Designing a minibinder for a Butyricicoccus HMA domain-containing protein

The target, an HMA domain-containing protein from Butyricicoccus, or possibly one domain of it: MAIREARFRCTGTPDYGMLREQISMLHGVTAMAIDPQNAGVIVDWEDTQITPLRIELTLNAMGYQKL

The starting binder, 94 residues long: MSKKEVEKMKEAVEKVQEKYGGNPEAAKLLKEIIEAMAKGDDEKVEELGHKLLKIIEGESAELRRIYRKILSLLLLVVEGEISPEEFVKELESQ

Structure prediction before any mutation:
């Protein structure tokens, strides 16, 4: 069991409510922290339950790019 | 997955590519992901998926949405949530 982390930044206008809703549907995400000063989001997940690709795909679809 | 299922999935990707006139390299990557998935090569699926996400950044918003949807459906097949037949039907409805 390993916890991984990635940082993302929204390229447009962030919708943090929609972000929270979409992330809550992903099994394996263990934490999310929002950095509104930088339009940033940090996502932690269990590597055995969800993959980095699924995380990045979900965030990209909402306008967040991996840093 | 059978060889027939692999070929039908690749044909469905090609039909979407022809309909939307997108990036041939992205379509090629999607077909390579299907082949890696058929071999059970999860590491290759991840590698090629990240590459796909990078090369589509230069495409229109519509094309990026389409390619992301196809990749999302492929991941559902990898995860056992939908069948290859369900993947094909979904793409044919695009």
């Amino acid at each position: 069991m390993a916890i991984r982390e990635a940082r993302f930044r929204c390229t447009g206008t962030p919708d943090y409510g929609m972000l929270r809703e979409q992330i809550s549907m992903l099994h394996g995400v263990t934490a999310m922290a929002i950095d509104p000063q930088n339009a940033g989001v940090i996502v932690d997940w269990e590597d055995t339950q969800i993959t980095p690709l699924r995380i990045e795909l979900t965030l990209n679809a909402m306008g967040y790019q991996k840093l | 997955m059978s060889k027939k299922e692999v070929e039908k999935m690749k044909e469905a990707v090609e039909k979407v590519q022809e309909k939307y006139g997108g990036n041939p390299e992205a379509a090629k990557l999607l077909k390579e992901i299907i082949e890696a998935m058929a071999k059970g090569d999860d590491e290759k699926v991840e590698e090629l998926g990240h590459k796909l996400l990078k090369i589509i950044e230069g495409e229109s918003a519509e094309l990026r949405r389409i390619y992301r949807k196809i990749l999302s459906l492929l991941l559902l097949v990898v995860e056992g949530e939908i069948s290859p037949e369900e993947f094909v039907k979904e793409l044919e409805s695009q």

Binder helices 3 and 4 meet a mostly helical site, where the target's nonpolar P52, L53, L57 and A61 lie among polar T51, R54, E56 and N60, with Q65 on a nearby strand. All structures and binding effects here are computed predictions, not laboratory measurements. Each design edits the best one so far, called the incumbent, and is compared with it. Edited residues always belong to the binder.

Q: What does G49S+H50L+L75V do? On helix 3, G49 grazes target L53, while H50 rests against target P52, L53 and E56, hydrogen bonding to the last. On helix 4, L75 contacts target L53 and R54.

A: The predicted effect is strongly negative, and the binder cannot be placed reliably. Losing the histidine's bond and shortening the leucine may both contribute.

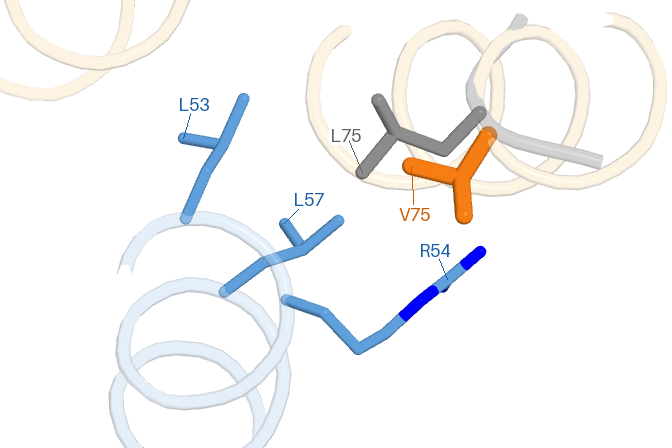
L75V is overlaid on the incumbent's pose, with the old side chain gray, the new one orange, and target L53, R54 and L57 blue. These views use one predicted model apiece and draw its polar contacts as dashes; the discussion ignores those that don't recur across predictions.

Q: How does E46V+H50M+S72I fare? E46 on helix 3 hydrogen bonds to target T51 and the backbone of target L53, H50 to target E56, and S72 on helix 4 to target R54.

A: It is predicted to weaken binding, leaving the pose uncertain. The new side chains probably cannot replace the polar bonds of the old ones.

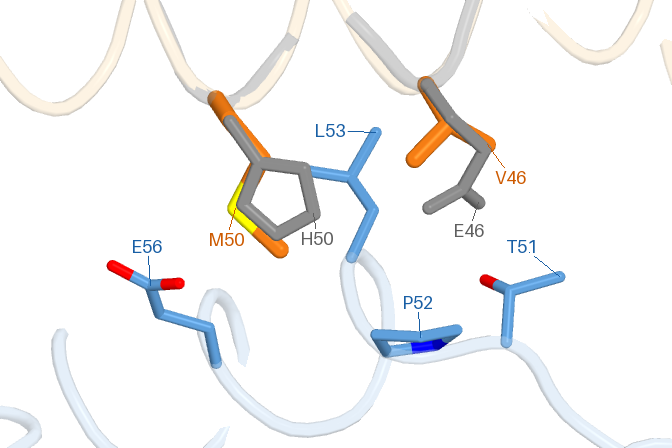
H50M and E46V are overlaid on the incumbent's pose beside target T51, P52, L53 and E56.

Q: What about Q17S, on helix 1, where the glutamine has no lasting target contact?

A: Predicted binding is essentially unchanged, and the edit is not kept. Serine also stays clear of the target, which likely explains this.

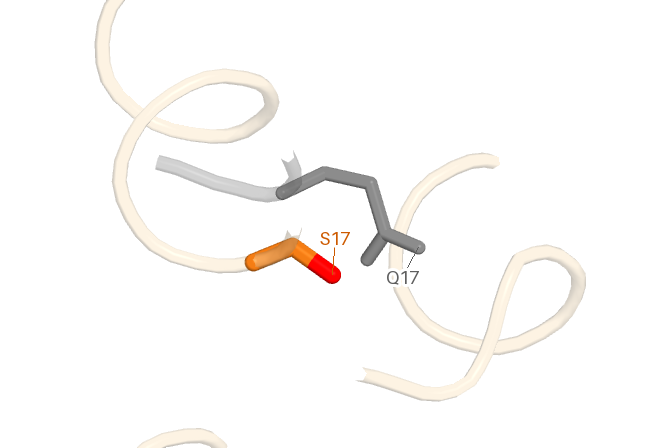
Q17S appears with no target residue nearby.

Q: L71 on helix 4 sits against target L57. What follows from L71G?

A: Binding is predicted to weaken sharply, and no dependable pose emerges. Glycine has no side chain to cover target L57, and it may also loosen the helix.

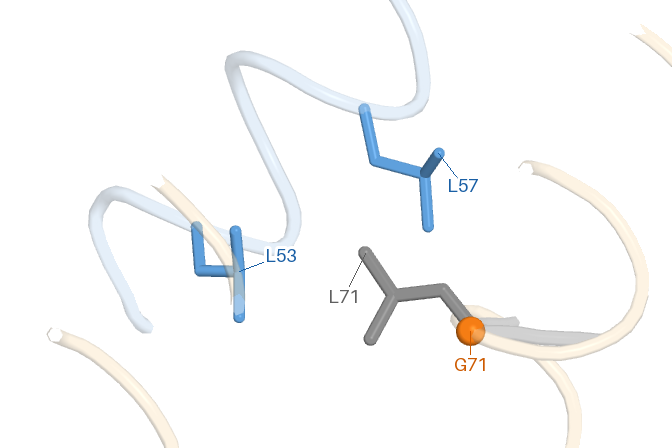
L71G is superimposed on the incumbent's pose near target L53 and L57.

Q: What happens with E18K, which reverses a helix 1 charge that makes no regular target contact?

A: The predicted effect is neutral, so the incumbent stays. Lysine finds no partner on the target either, suggesting that charge matters little here.

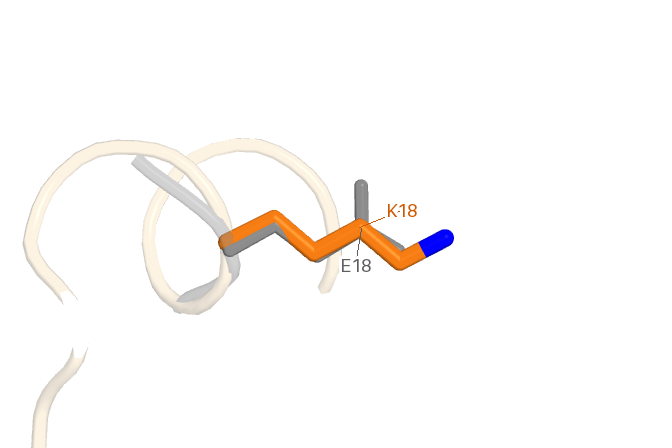
E18K is shown without any target residue in range.

Q: R68 on helix 4 lies across target L57, N60 and A61. How does R68Y compare?

A: It is predicted to strengthen binding greatly and becomes the incumbent. Tyrosine keeps those neighbours and adds a hydrogen bond to the backbone of target N60. Its rigid ring plausibly suits this partly nonpolar patch better than a flexible, charged arginine.

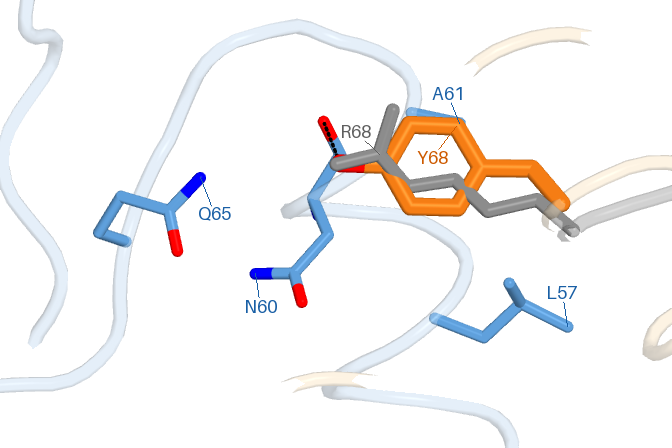
R68Y is shown with target L57, N60, A61 and Q65.

Q: What does G49F+Y68F+L71I bring? G49 skims target L53, Y68 covers target L57, N60 and A61, and L71 meets target L57.

A: A large negative effect is predicted, with no trustworthy pose. Crowding at 49, the missing hydroxyl at 68 or altered branching at 71 could each be responsible.

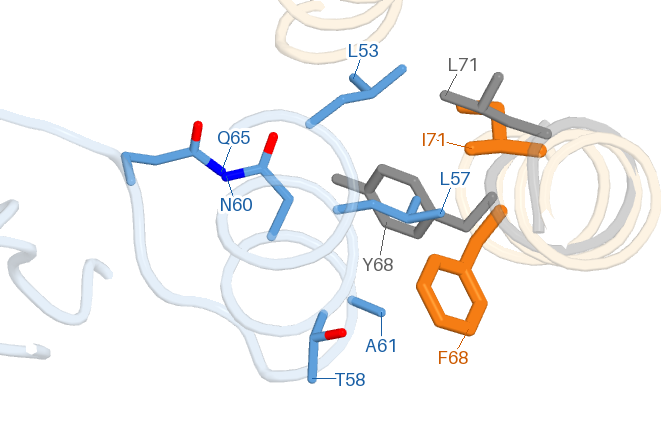
Y68F and L71I are overlaid on the incumbent's pose near target L53, L57, N60 and A61.

Q: And V45I+H50F+E59L? V45 on helix 3 brushes target L53, H50 contacts target P52, L53 and E56, and E59, in a loop, has no stable target partner.

A: The predicted effect is positive, and all three edits pass into the incumbent. F50 keeps the histidine's neighbours without its hydrogen bond, I45 still only brushes the target, and L59 remains out of contact. Binder L53 now reaches target L53, while binder E46 loses its hydrogen bonds to the target. Better nonpolar packing may outweigh the lost bonds, though no single edit can be credited.

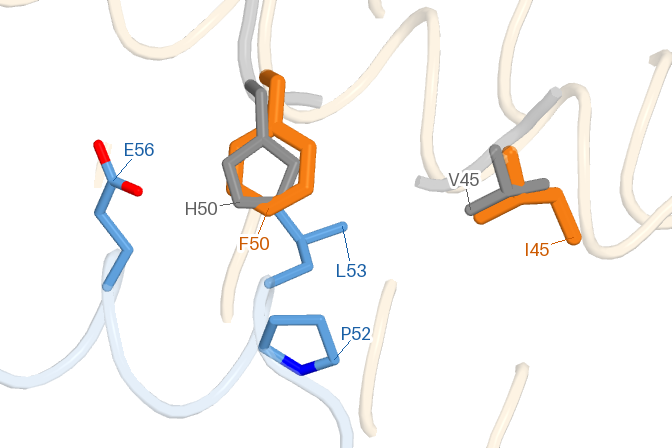
H50F and V45I appear beside target P52, L53 and E56.

Q: What comes of G49W+L71F+S72L? G49 lightly touches target L53, L71 leans on target L57, and S72 bonds to target R54.

A: This design is predicted to weaken binding greatly, and its placement is unreliable. All three residues grow, perhaps beyond the room available.

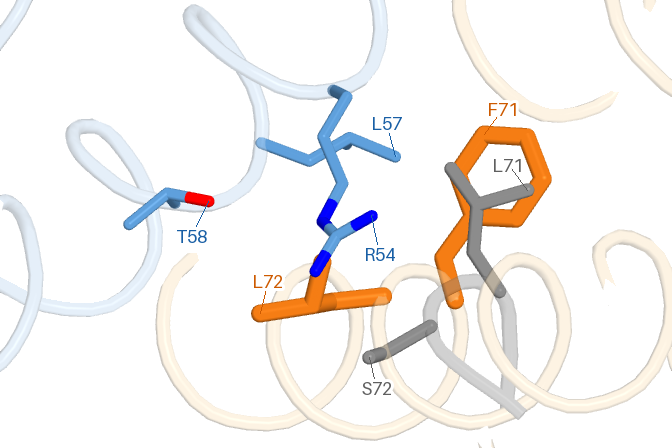
S72L and L71F are drawn with target R54, L57 and T58.

Q: L76 on helix 4 just reaches target R54. What does L76V do?

A: The predicted effect is negative. Valine keeps that faint contact, but binder S72 loses its hydrogen bonds to target R54. The leucine may help hold the arginine in position.

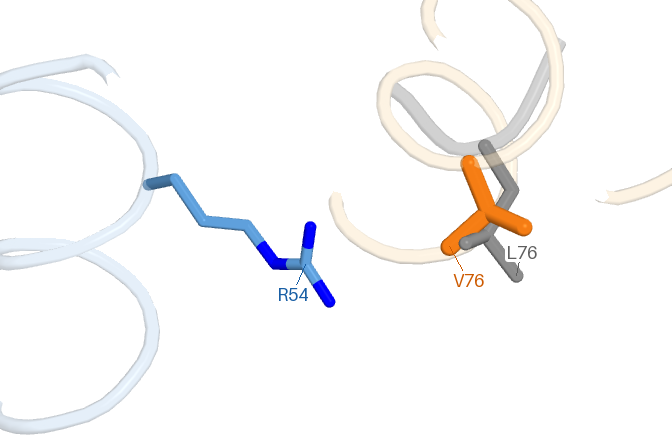
L76V is shown next to target R54.

Q: How about L75M, where the leucine nestles against target L53 and R54?

A: It is predicted to weaken binding. Methionine packs only against target L53, and the bonds from binder S72 to target R54 vanish again. Leucine's branched shape seems to support that arginine better.

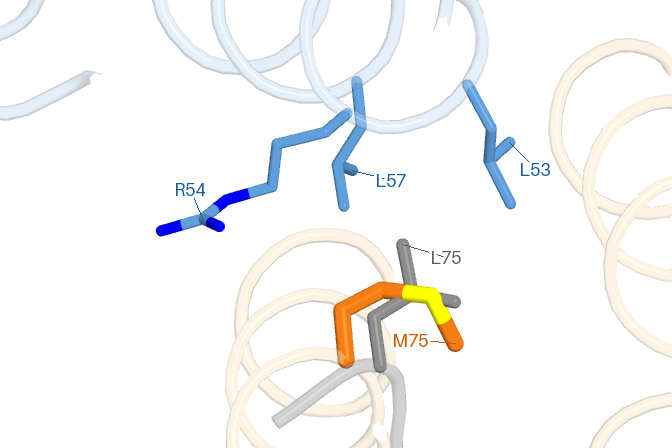
L75M appears with target L53, R54 and L57.

Q: What is the effect of F50H+Y68Q+S72K? F50 covers target P52, L53 and E56, Y68 spans target L57, N60 and A61, and S72 bonds to target R54.

A: The predicted effect is strongly negative. H50 regains its bond to target E56, but Q68 loses target N60, and K72 merely grazes target L57. Giving up the serine's bonds while placing a positive charge near target R54 is one likely cost.

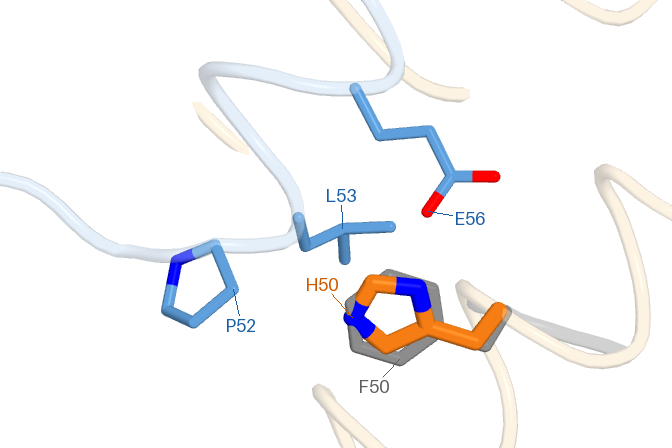
F50H is drawn beside target P52, L53 and E56.

Q: How does F50H+Y68R+V78L fare? F50 and Y68 start with those same contacts, and V78 on helix 4 has no persistent one.

A: Predicted binding holds about level, and the incumbent stays. H50 contacts only target E56, with a hydrogen bond. R68 rests on target L57 and A61 and bonds to the target's N60 backbone, while L78 brushes target T51. Binder E46 gains a salt bridge to target R4, and binder E57 a hydrogen bond to target Q65. These polar links may offset the return to the starting residues at 50 and 68.

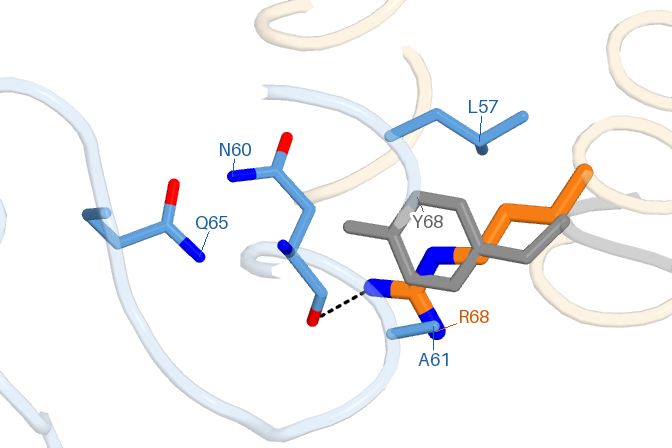
Y68R is shown among target L57, N60, A61 and Q65.

Q: What about Y68T+S72N+E79D? Y68 lies on target L57, N60 and A61, while target R54 has hydrogen bonds with S72 and a salt bridge with E79 of helix 4.

A: Binding is predicted to weaken severely, with no credible pose. Threonine may cover too little surface, and the other edits may upset the geometry around target R54 despite staying polar.

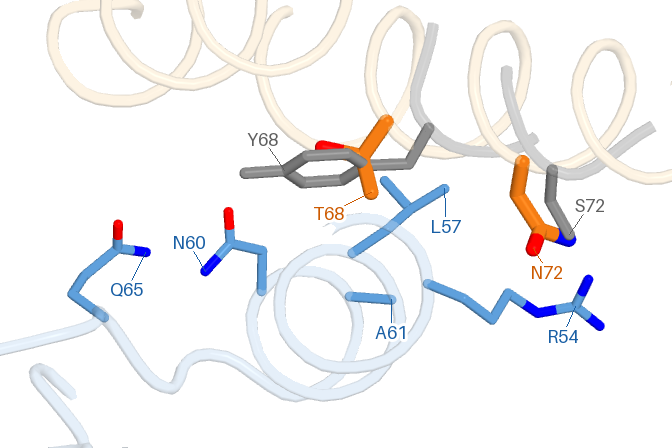
Y68T and S72N appear with target R54, L57, N60, A61 and Q65.

Q: The binder's own L53, on helix 3, touches target L53, E56 and L57. What follows from L53I?

A: The predicted effect is large and negative. Isoleucine keeps both target leucines but loses target E56. Since the two side chains are isomers, shape is the likely cause.

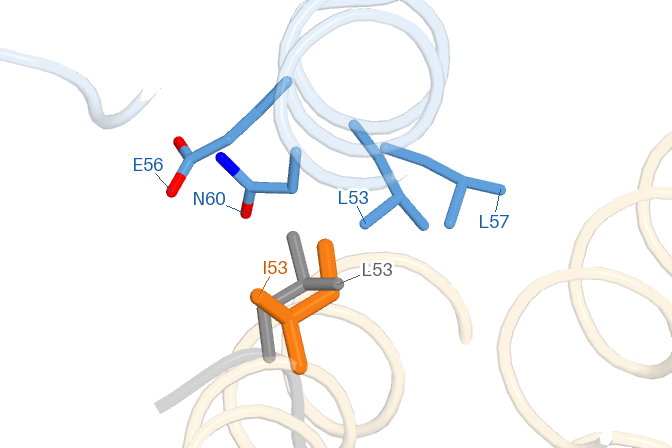
Binder L53I is drawn against target L53, E56, L57 and N60.

Q: What does F50Y+L53Q+E57L do along helix 3? F50 meets target P52, L53 and E56, binder L53 meets target L53, E56 and L57, and E57 rests against target Q65.

A: It is predicted to weaken binding greatly, and the pose is unresolved. A polar glutamine facing the target's leucines is a plausible cause, though the other edits may contribute.

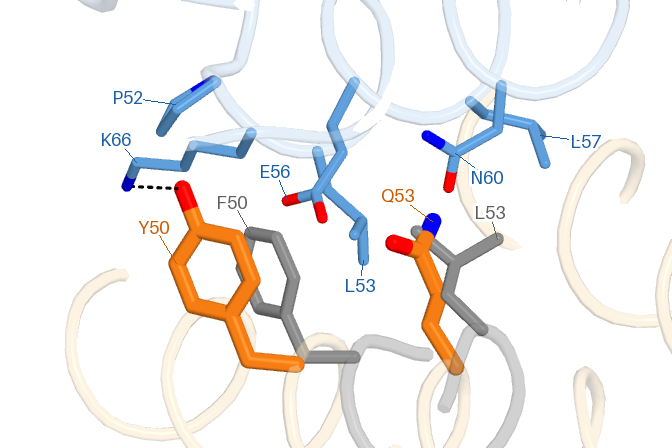
L53Q and F50Y are shown near target P52, L53, E56 and L57.

Q: How does L53K+Y68L+L75G compare? Binder L53 contacts target L53, E56 and L57, Y68 covers target L57, N60 and A61, and L75 touches target L53 and R54.

A: A strongly negative effect is predicted, without a reliable pose. A charge among leucines and less nonpolar surface elsewhere probably undermine the packing.

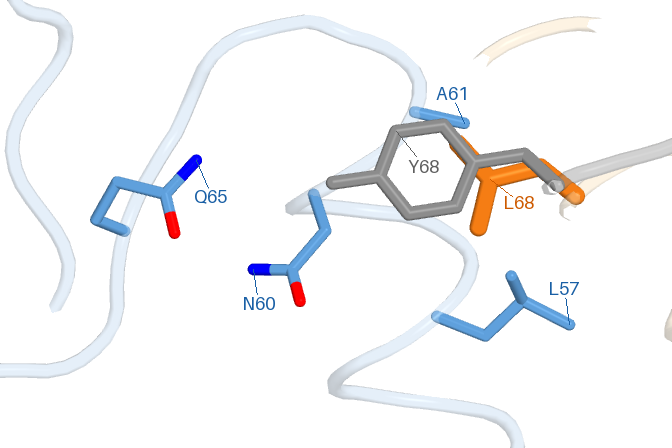
Y68L is overlaid on the incumbent's pose beside target L57, N60, A61 and Q65.

The best design overall carries V45I+H50F+E59L+R68Y and is predicted to bind far better than the start: MSKKEVEKMKEAVEKVQEKYGGNPEAAKLLKEIIEAMAKGDDEKIEELGFKLLKIIEGLSAELRRIYYKILSLLLLVVEGEISPEEFVKELESQ

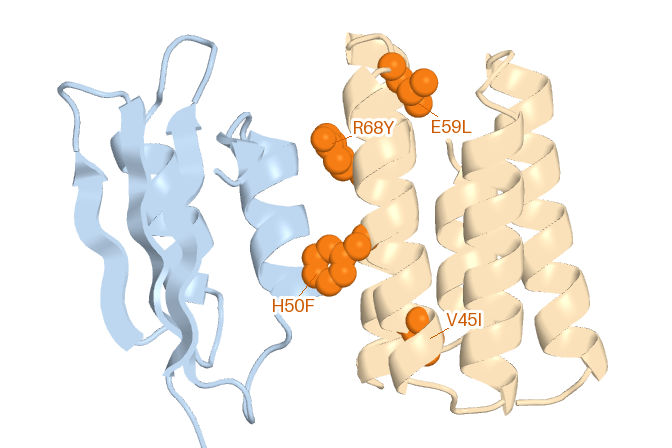
The final complex shows the target in pale blue and the binder in pale orange, with side chains that differ from the start as orange spheres.

The predictions favor a closely fitted nonpolar surface over target L53 and L57, built from leucines at binder positions 53, 71 and 75. Beside these, they favor tyrosine at 68 across target L57, N60 and A61. Its bond to the target backbone is absent from the final model, so ring packing may matter more. Phenylalanine at 50 suits target P52, L53 and E56, although histidine at 50 with arginine at 68 and leucine at 78 does about as well.

On the polar side, the favored design holds target R54 with a small serine at 72 and a glutamate at 79, apparently helped by binder L75 and L76, and rests binder E57 against target Q65. The helix 1 edits make little predicted difference. The predictions argue against reshaping or trimming the interface leucines, even conservatively, and, on evidence from combined edits only, against larger residues at 49 and 72.